# A nanobody against a DUF6966 domain-containing protein

Target, from Candidatus Berkiella cookevillensis: MCKRRKVTQSEEMIKIIKEIMILIEYDYIGKENRYYKYFEIVLERLNKPHDLKKMVKELRGLFGGMGTFNDFLLHKDLVTLLIEENDRLEEQKENLFSLCEEILGSDFK

Starting nanobody, numbered sequentially along the chain: QVQLVESGGGLVQAEGSLRLSCLVSGDTSNWKSMGWYRQAPGKQREFVARISSTGSTRYADSVRGRFTISKDNSKKTLYLQMGSLQPEDTAVYYCRLFQNGLYWGQGTQVTVSS

The predicted pose of the binder on its target:
Amino acid sequence: MCKRRKVTQSEEMIKIIKEIMILIEYDYIGKENRYYKYFEIVLERLNKPHDLKKMVKELRGLFGGMGTFNDFLLHKDLVTLLIEENDRLEEQKENLFSLCEEILGSDFK
Amino acid sequence: QVQLVESGGGLVQAEGSLRLSCLVSGDTSNWKSMGWYRQAPGKQREFVARISSTGSTRYADSVRGRFTISKDNSKKTLYLQMGSLQPEDTAVYYCRLFQNGLYWGQGTQVTVSS
């Protein structure tokens, strides 16, 4: 008889990444967006045996300055921001960062 | 580089009000969201309220309608107006900022007596 089990850090990351990918689909580039494709690869790796800490070290680049995922914003077209969807995306970026910090501690920064 | 300093905590009777302040210093030109979290003794830190750079707000269900988050950009200060306070609101309240990482204040104690 299985005990009730707690959600693992990998499972939590999968949930956050799936939500991010859904939000990226709102962007006018949609699934052709480089971050959508990047997260597809990360998601595939998370669904196989993996070294979670090694994967999280690779994610550091998402949270840099200009030109990283951290400054990526969703647009309806070339000039029009998606306000509500970007608020949701920023929340998920924050959740992803927080989980990565939990996994690696000070090494994530 | 980014520093957050909370103030305004204290002892208040049930049904009372308090306003917390969080003074933000350092380079926050790219901030994404700011918020308030709280931690009661022996409990995990929990979300209270968030405001995004576009002005959108979110609240935990337990405080919705009683607490209001706001920001004064000219004073670089985040506020939490807390009304109808109950003993269950007793906690250390922390200011948090997200931009390229998470930054936390040291916290301010709020104690609600019955």
């Amino acid at each position: 008889m299985c005990k009730r089990r707690k959600v693992t850090q990998s499972e939590e990351m999968i949930k956050i990444i799936k939500e991010i990918m859904i939000l990226i689909e709102y962007d006018y580039i949609g699934k052709e967006n480089r971050y959508y494709k990047y997260f597809e690869i990360v998601l595939e790796r998370l669904n196989k045996p993996h070294d979670l800490k090694k994967m999280v070290k690779e994610l550091r680049g998402l949270f840099g300055g200009m030109g990283t995922f951290n400054d990526f914003l969703l647009h309806k077209d070339l000039v029009t921001l998606l306000i509500e969807e970007n608020d949701r995306l920023e929340e998920q970026k924050e959740n992803l960062f927080s989980l990565c910090e939990e996994i690696l501690g000070s090494d994530f920064k | 580089q980014v520093q957050l300093v909370e103030s305004g905590g204290g002892l208040v009777q049930a049904e009372g009000s308090l306003r917390l302040s969080c003074l933000v210093s350092g380079d926050t030109s790219n901030w994404k969201s700011m918020g308030w979290y709280r931690q009661a003794p022996g409990k995990q830190r929990e979300f209270v309220a968030r405001i995004s750079s576009t002005g959108s707000t979110r609240y935990a269900d337990s405080v919705r309608g009683r607490f209001t988050i706001s920001k004064d950009n000219s004073k670089k200060t985040l506020y939490l107006q807390m009304g109808s306070l109950q003993p269950e609101d007793t906690a250390v309240y922390y200011c948090r900022l997200f931009q390229n990482g998470l930054y936390w204040g040291q916290g301010t104690q709020v104690t609600v007596s019955s």

Every structure and effect on binding described here comes from computation rather than experiment.

## Step 1: T54S

The binder's T54, in CDR2, hydrogen-bonds to D87 on a target helix. Under T54S, predicted binding is essentially unaffected. Serine keeps the bond, suggesting that the hydroxyl matters more here than threonine's methyl group. The starting design remains the current lead.

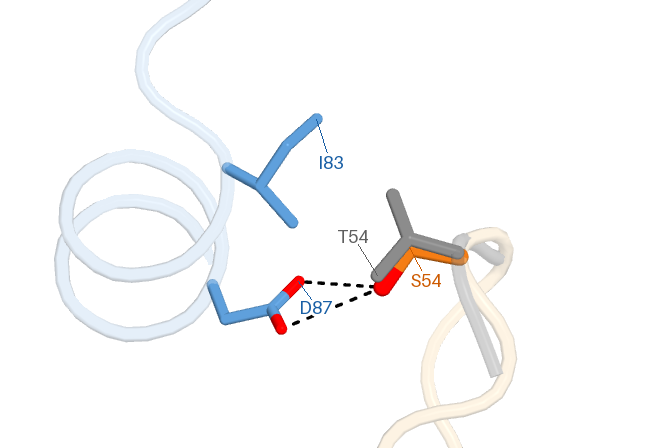
T54S near target I83 and D87, with the old side chain gray, the new one orange and target residues blue. In every panel, a dashed line is a polar contact in that particular model; some don't hold up in repeat predictions, and the text doesn't count them.

## Step 2: S52Y and F98Y

The binder's S52, in CDR2, also hydrogen-bonds to target D87, while F98 in CDR3 rests against the target's helical K93, E94 and F97. With both tyrosines installed, the nanobody is predicted to be an inferior binder. No reliable pose emerges. Tyrosine may be too long to replace serine's bond, but either swap could be responsible, and neither is kept.

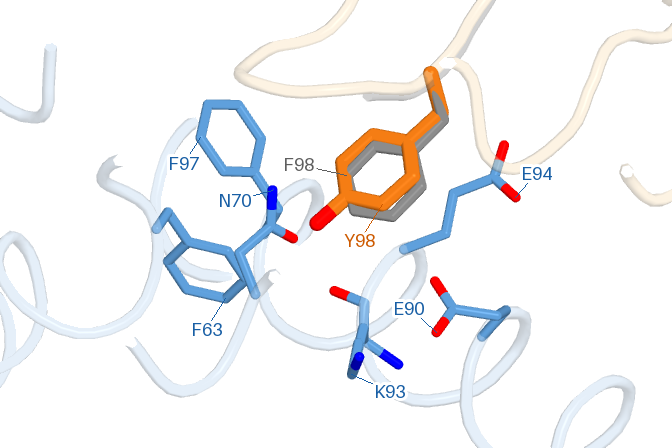
F98Y, overlaid on the earlier pose, near target K93, E94 and F97.

## Step 3: F98Y

This swap alone adds a hydroxyl to the binder ring that lies against target K93, E94 and F97. Carrying F98Y, the binder is expected to attach less firmly, and the lead stands. Its placement is uncertain, but burying a hydroxyl without a suitable partner is one possible cost.

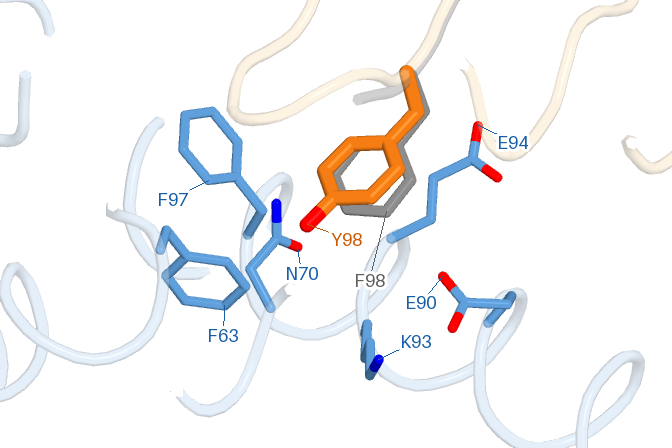
F98Y on the earlier pose, with target F63, E90, K93, E94 and F97.

## Step 4: G101R and L102Y

In CDR3, the binder's G101 grazes target F97, and L102 sits against target F97 and S98. The double variant is predicted to lower affinity and is dropped. It has no dependable pose to explain why, though two larger side chains might crowd the helix surface.

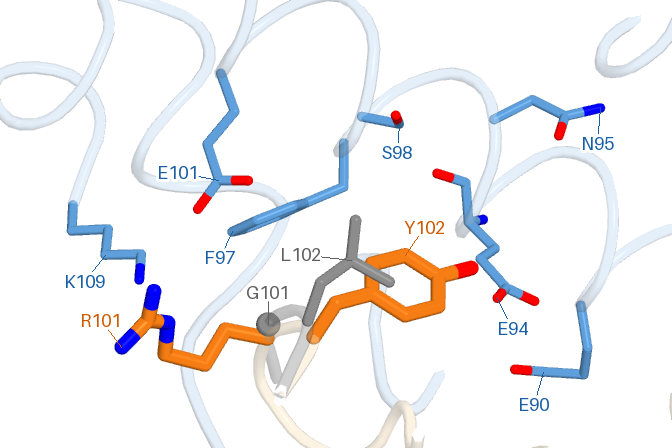
G101R and L102Y, overlaid on the earlier pose, near target F97, S98 and E101.

## Step 5: S33H

The binder's S33, in CDR1, hydrogen-bonds to target E94. S33H weakens predicted binding, so serine stays. The variant cannot be placed with confidence. Histidine can donate a hydrogen bond too, but its ring may not fit where a small hydroxyl does.

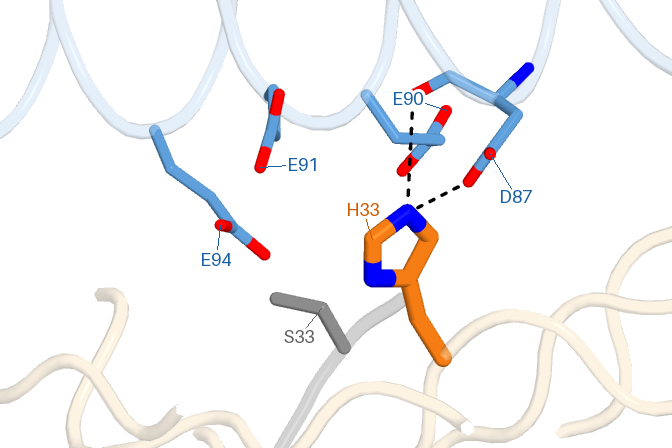
S33H beside target D87, E90, E91 and E94.

## Step 6: T54R and F98Y

The binder's T54 bonds to target D87, and F98 lies against target K93, E94 and F97. Under these two swaps, predicted binding is worse, with no trustworthy pose, and the lead is unchanged. Arginine could in principle pair with an aspartate, but F98Y is already unfavorable alone, so this step says little about T54R.

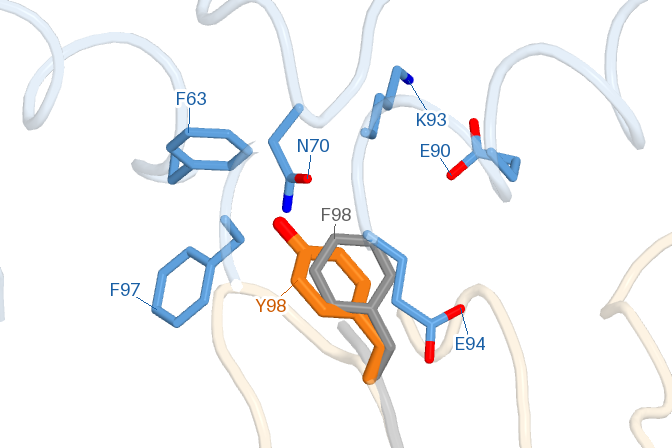
F98Y placed on the earlier pose, among target K93, E94 and F97.

## Step 7: N100T and L102W

The binder's N100, in CDR3, only brushes target F63, G64, N70 and F97, while L102 contacts target F97 and S98. With N100T and L102W installed, the model predicts a poorer binder, which is set aside. The pose is unresolved. As in step 4, an aromatic ring at 102 may be too bulky, although neither step isolates it.

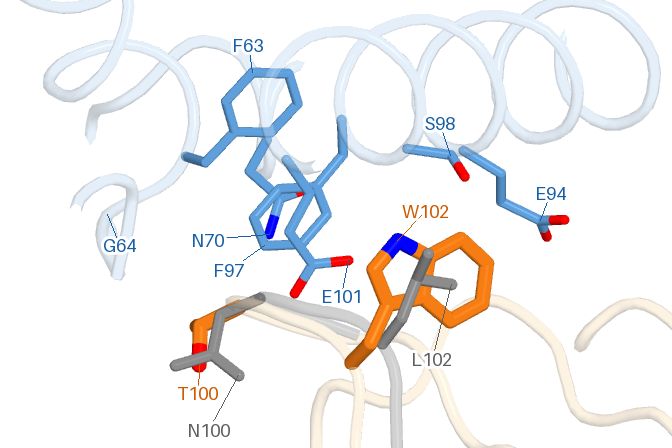
N100T and L102W near target F63, N70, F97 and S98.

## Step 8: R50S and F98L

The binder's R50, in CDR2, lies against target E91 and forms salt bridges to E91 and E94. Binder F98 meets target K93, E94 and F97. Carrying R50S and F98L, the binder is expected to hold less firmly, and both are discarded. There is no reliable pose. Losing a positive charge beside two glutamates could hurt, as could losing the aromatic face.

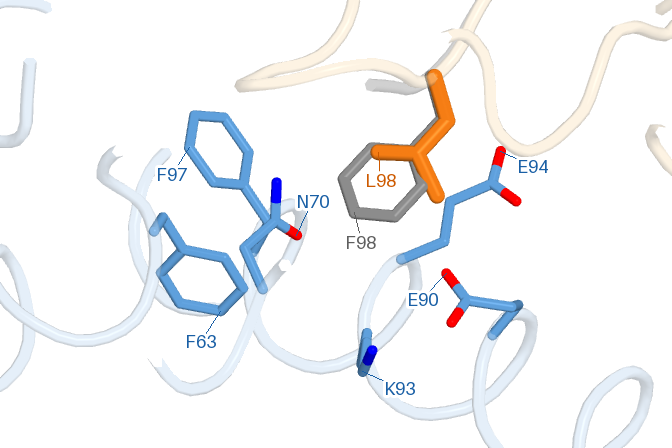
F98L, superimposed on the earlier pose, near target K93, E94 and F97.

## Step 9: S33V and N100L

The binder's S33 hydrogen-bonds to target E94, and N100 lightly touches the patch around target F63 and N70. This variant is predicted to lower affinity sharply, leaving the lead in place. Its binding mode is unclear. Valine cannot supply serine's hydrogen bond, which fits step 5's hint that a small hydroxyl suits position 33, but N100L may share the blame.

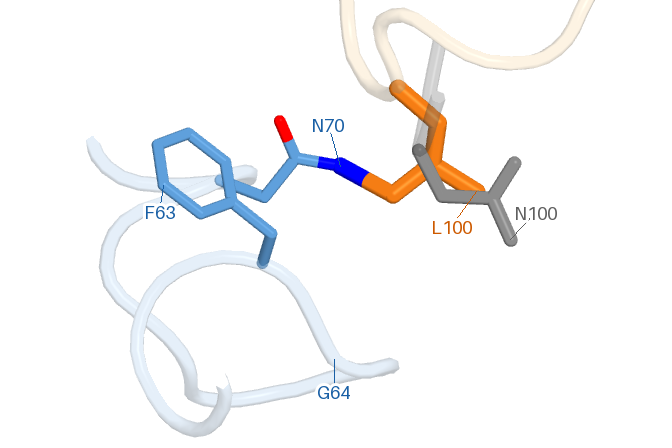
N100L beside target F63, G64 and N70.

## Step 10: R96I and N100Y

The binder's R96, in CDR3, presses against target E94 and forms a salt bridge with it, whereas N100 makes only glancing contacts. Together, R96I and N100Y greatly weaken predicted binding and are not kept. No convincing pose is found. Isoleucine would leave the glutamate short of a charged partner, though tyrosine might also disturb the loop.

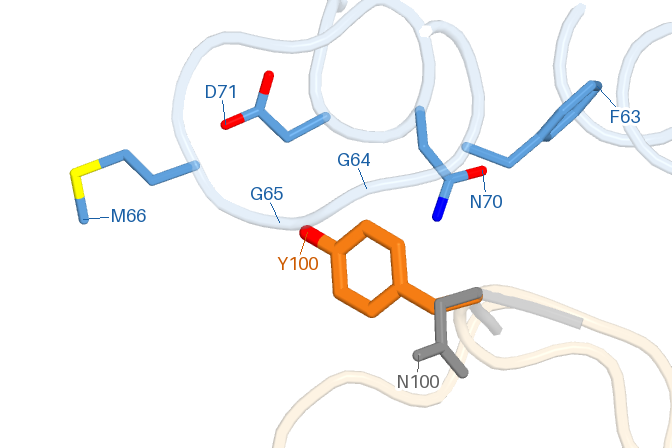
N100Y, overlaid on the earlier pose, near target F63, G64 and N70.

## Step 11: Q99M and G101S

The binder's Q99, in CDR3, makes a backbone hydrogen bond with N70 in a target loop, and G101 scarcely reaches target F97. Under Q99M and G101S, predicted binding is better, and this design becomes the current lead.

M99 preserves the backbone bond, and S101 now packs against target F97. In CDR1, binder K32 gains a salt bridge to target E90, while also coming close to the like-charged target K93. The added packing and charge pairing plausibly help, but the two swaps cannot be credited separately.

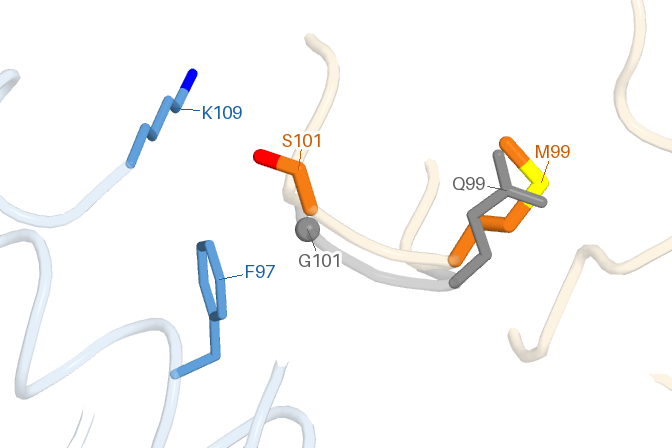
Q99M and G101S with target F97 and K109.

## Step 12: F98W

In the new lead, binder F98 still rests on target K93, E94 and F97. With F98W installed, the nanobody is predicted to be a superior binder and takes over as lead.

Tryptophan keeps those contacts, reaches target F63 and hydrogen-bonds to target E90. Binder K32 gains a hydrogen bond to target N70 as M99 loses its own. The broader ring probably covers more nonpolar surface while placing its NH by a carboxylate. Tyrosine's poorer showing in step 3, albeit in the starting design, suggests that ring shape and donor position matter.

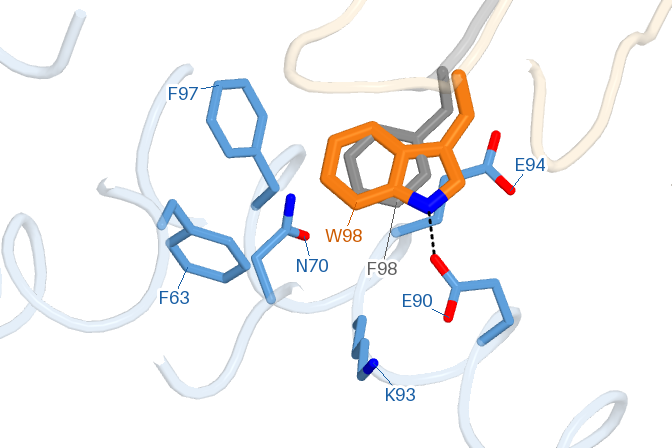
F98W among target F63, N70, E90, K93, E94 and F97.

## Step 13: S52K and R58Y

The binder's S52 now only just touches target D87, while R58 in CDR2 lies against target E91 and forms a salt bridge with it. Carrying S52K and R58Y, the binder is expected to attach far less firmly, so the lead holds. The pose is uncertain. Tyrosine cannot replace the salt bridge, and lysine may be too long for position 52 despite the acid nearby.

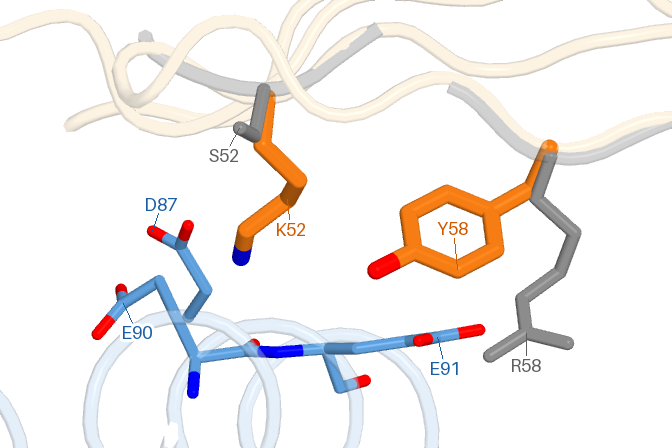
S52K and R58Y, laid over the earlier pose, near target D87, E90 and E91.

## Step 14: R96K and L102I

The binder's R96 pairs with target E94, and L102 now contacts target E94, F97 and S98. Variant R96K with L102I is predicted to enhance affinity and becomes the current lead.

K96 retains the salt bridge and packing, and I102 touches the same three residues, so these contacts alone do not explain the gain. Elsewhere, binder T54 now packs against target I83, and binder S101 hydrogen-bonds to K109 in a target loop. The conservative swaps may let the whole binder settle more snugly.

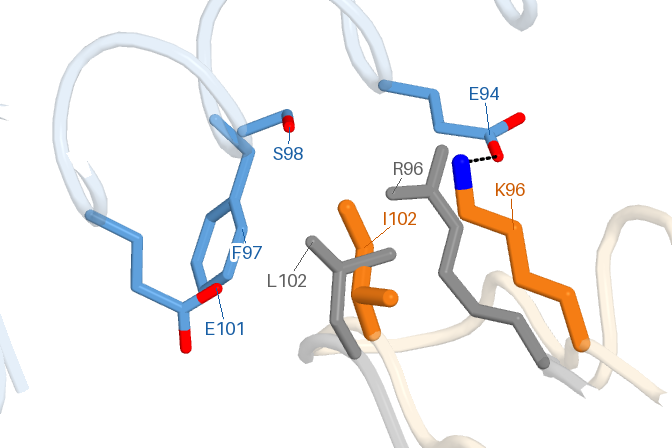
R96K and L102I beside target E94, F97, S98 and E101.

## Step 15: R50P and I102L

The binder's R50 now lies against target E91 without its earlier salt bridges, and I102 contacts target E94, F97 and S98. R50P with I102L greatly weakens predicted binding, gives no reliable pose and is dropped. Leucine served at 102 in earlier leads, which casts suspicion on proline: it removes a charge and may distort the backbone.

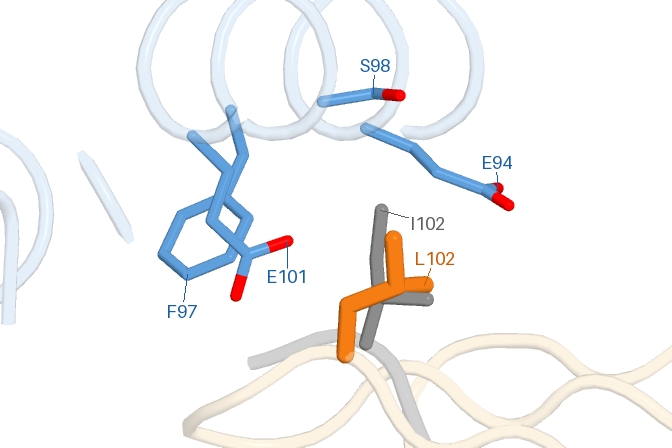
I102L, overlaid on the earlier pose, near target E94, F97 and S98.

## Step 16: R50L and I102L

The same binder positions change, R50 against target E91 and I102 against target E94, F97 and S98. Under R50L and I102L, predicted binding is far worse, and the lead stays. Again the pose is unresolved. Leucine lacks proline's backbone constraint, so losing arginine near an acidic surface is a likely common cause, although position 50 is never changed alone.

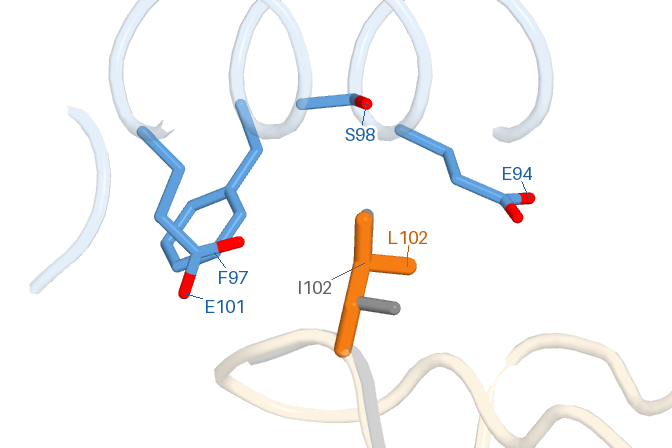
I102L on the earlier pose, with target E94, F97, S98 and E101.

## Step 17: W98F and N100G

The binder's W98 contacts target F63, K93, E94 and F97 and hydrogen-bonds to target E90, while N100 skims target F63, N70 and F97. With W98F and N100G installed, the model predicts a far inferior binder, and neither swap is kept.

F98 reaches only target K93 and E94, while G100 keeps the same faint contacts. Binder K32 loses its hydrogen bonds to target N70 and its salt bridge to target E90. This agrees with step 12 on tryptophan's value, though glycine may also loosen the loop.

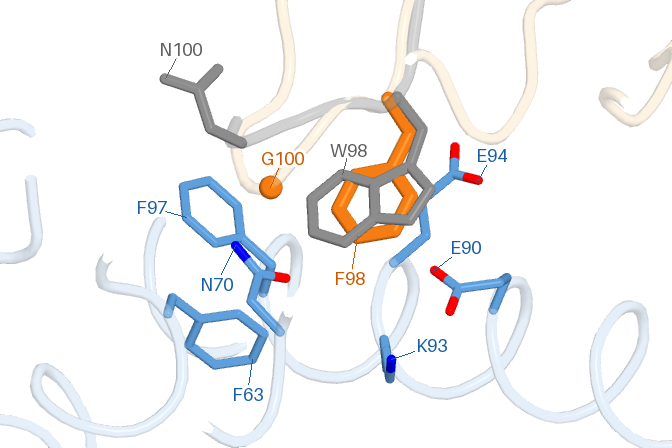
W98F and N100G near target F63, N70, E90, K93, E94 and F97.

## The final design

The best design, from step 14, carries R96K, F98W, Q99M, G101S and L102I: QVQLVESGGGLVQAEGSLRLSCLVSGDTSNWKSMGWYRQAPGKQREFVARISSTGSTRYADSVRGRFTISKDNSKKTLYLQMGSLQPEDTAVYYCKLWMNSIYWGQGTQVTVSS

It is predicted to bind far better than the starting nanobody, with moderate confidence in the modelled interface.

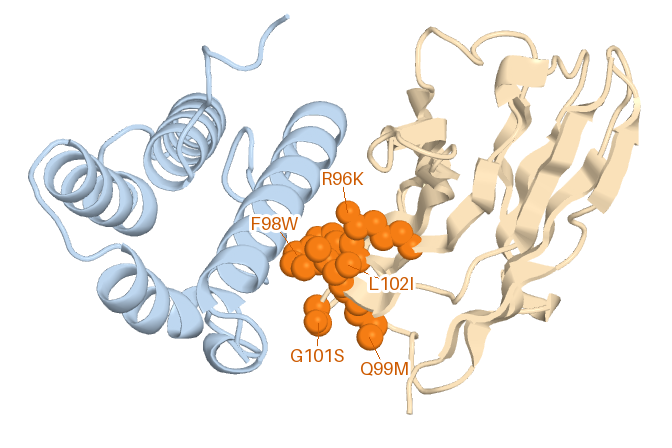
The final complex, with the target pale blue, the binder pale orange and the changed side chains as orange spheres.

## What this target wants

The predictions favor a binder that matches an acidic helix and covers the nonpolar patch beside it. Tryptophan at binder position 98 has the clearest support, spanning target F63 and F97 while bonding to E90. Next to it, serine at 101 and an aliphatic side chain at 102 pack against target F97.

Positive side chains at binder positions 32, 50, 58 and 96 face target E90, E91 and E94, and small hydroxyl-bearing residues at 52, 54 and 56 hydrogen-bond to target D87.

The predictions argue against tyrosine at 98 and histidine at 33. More tentatively, because the swaps came in pairs, they favor keeping N100 and those positive charges, and avoiding bulky replacements at 52, 101 and 102.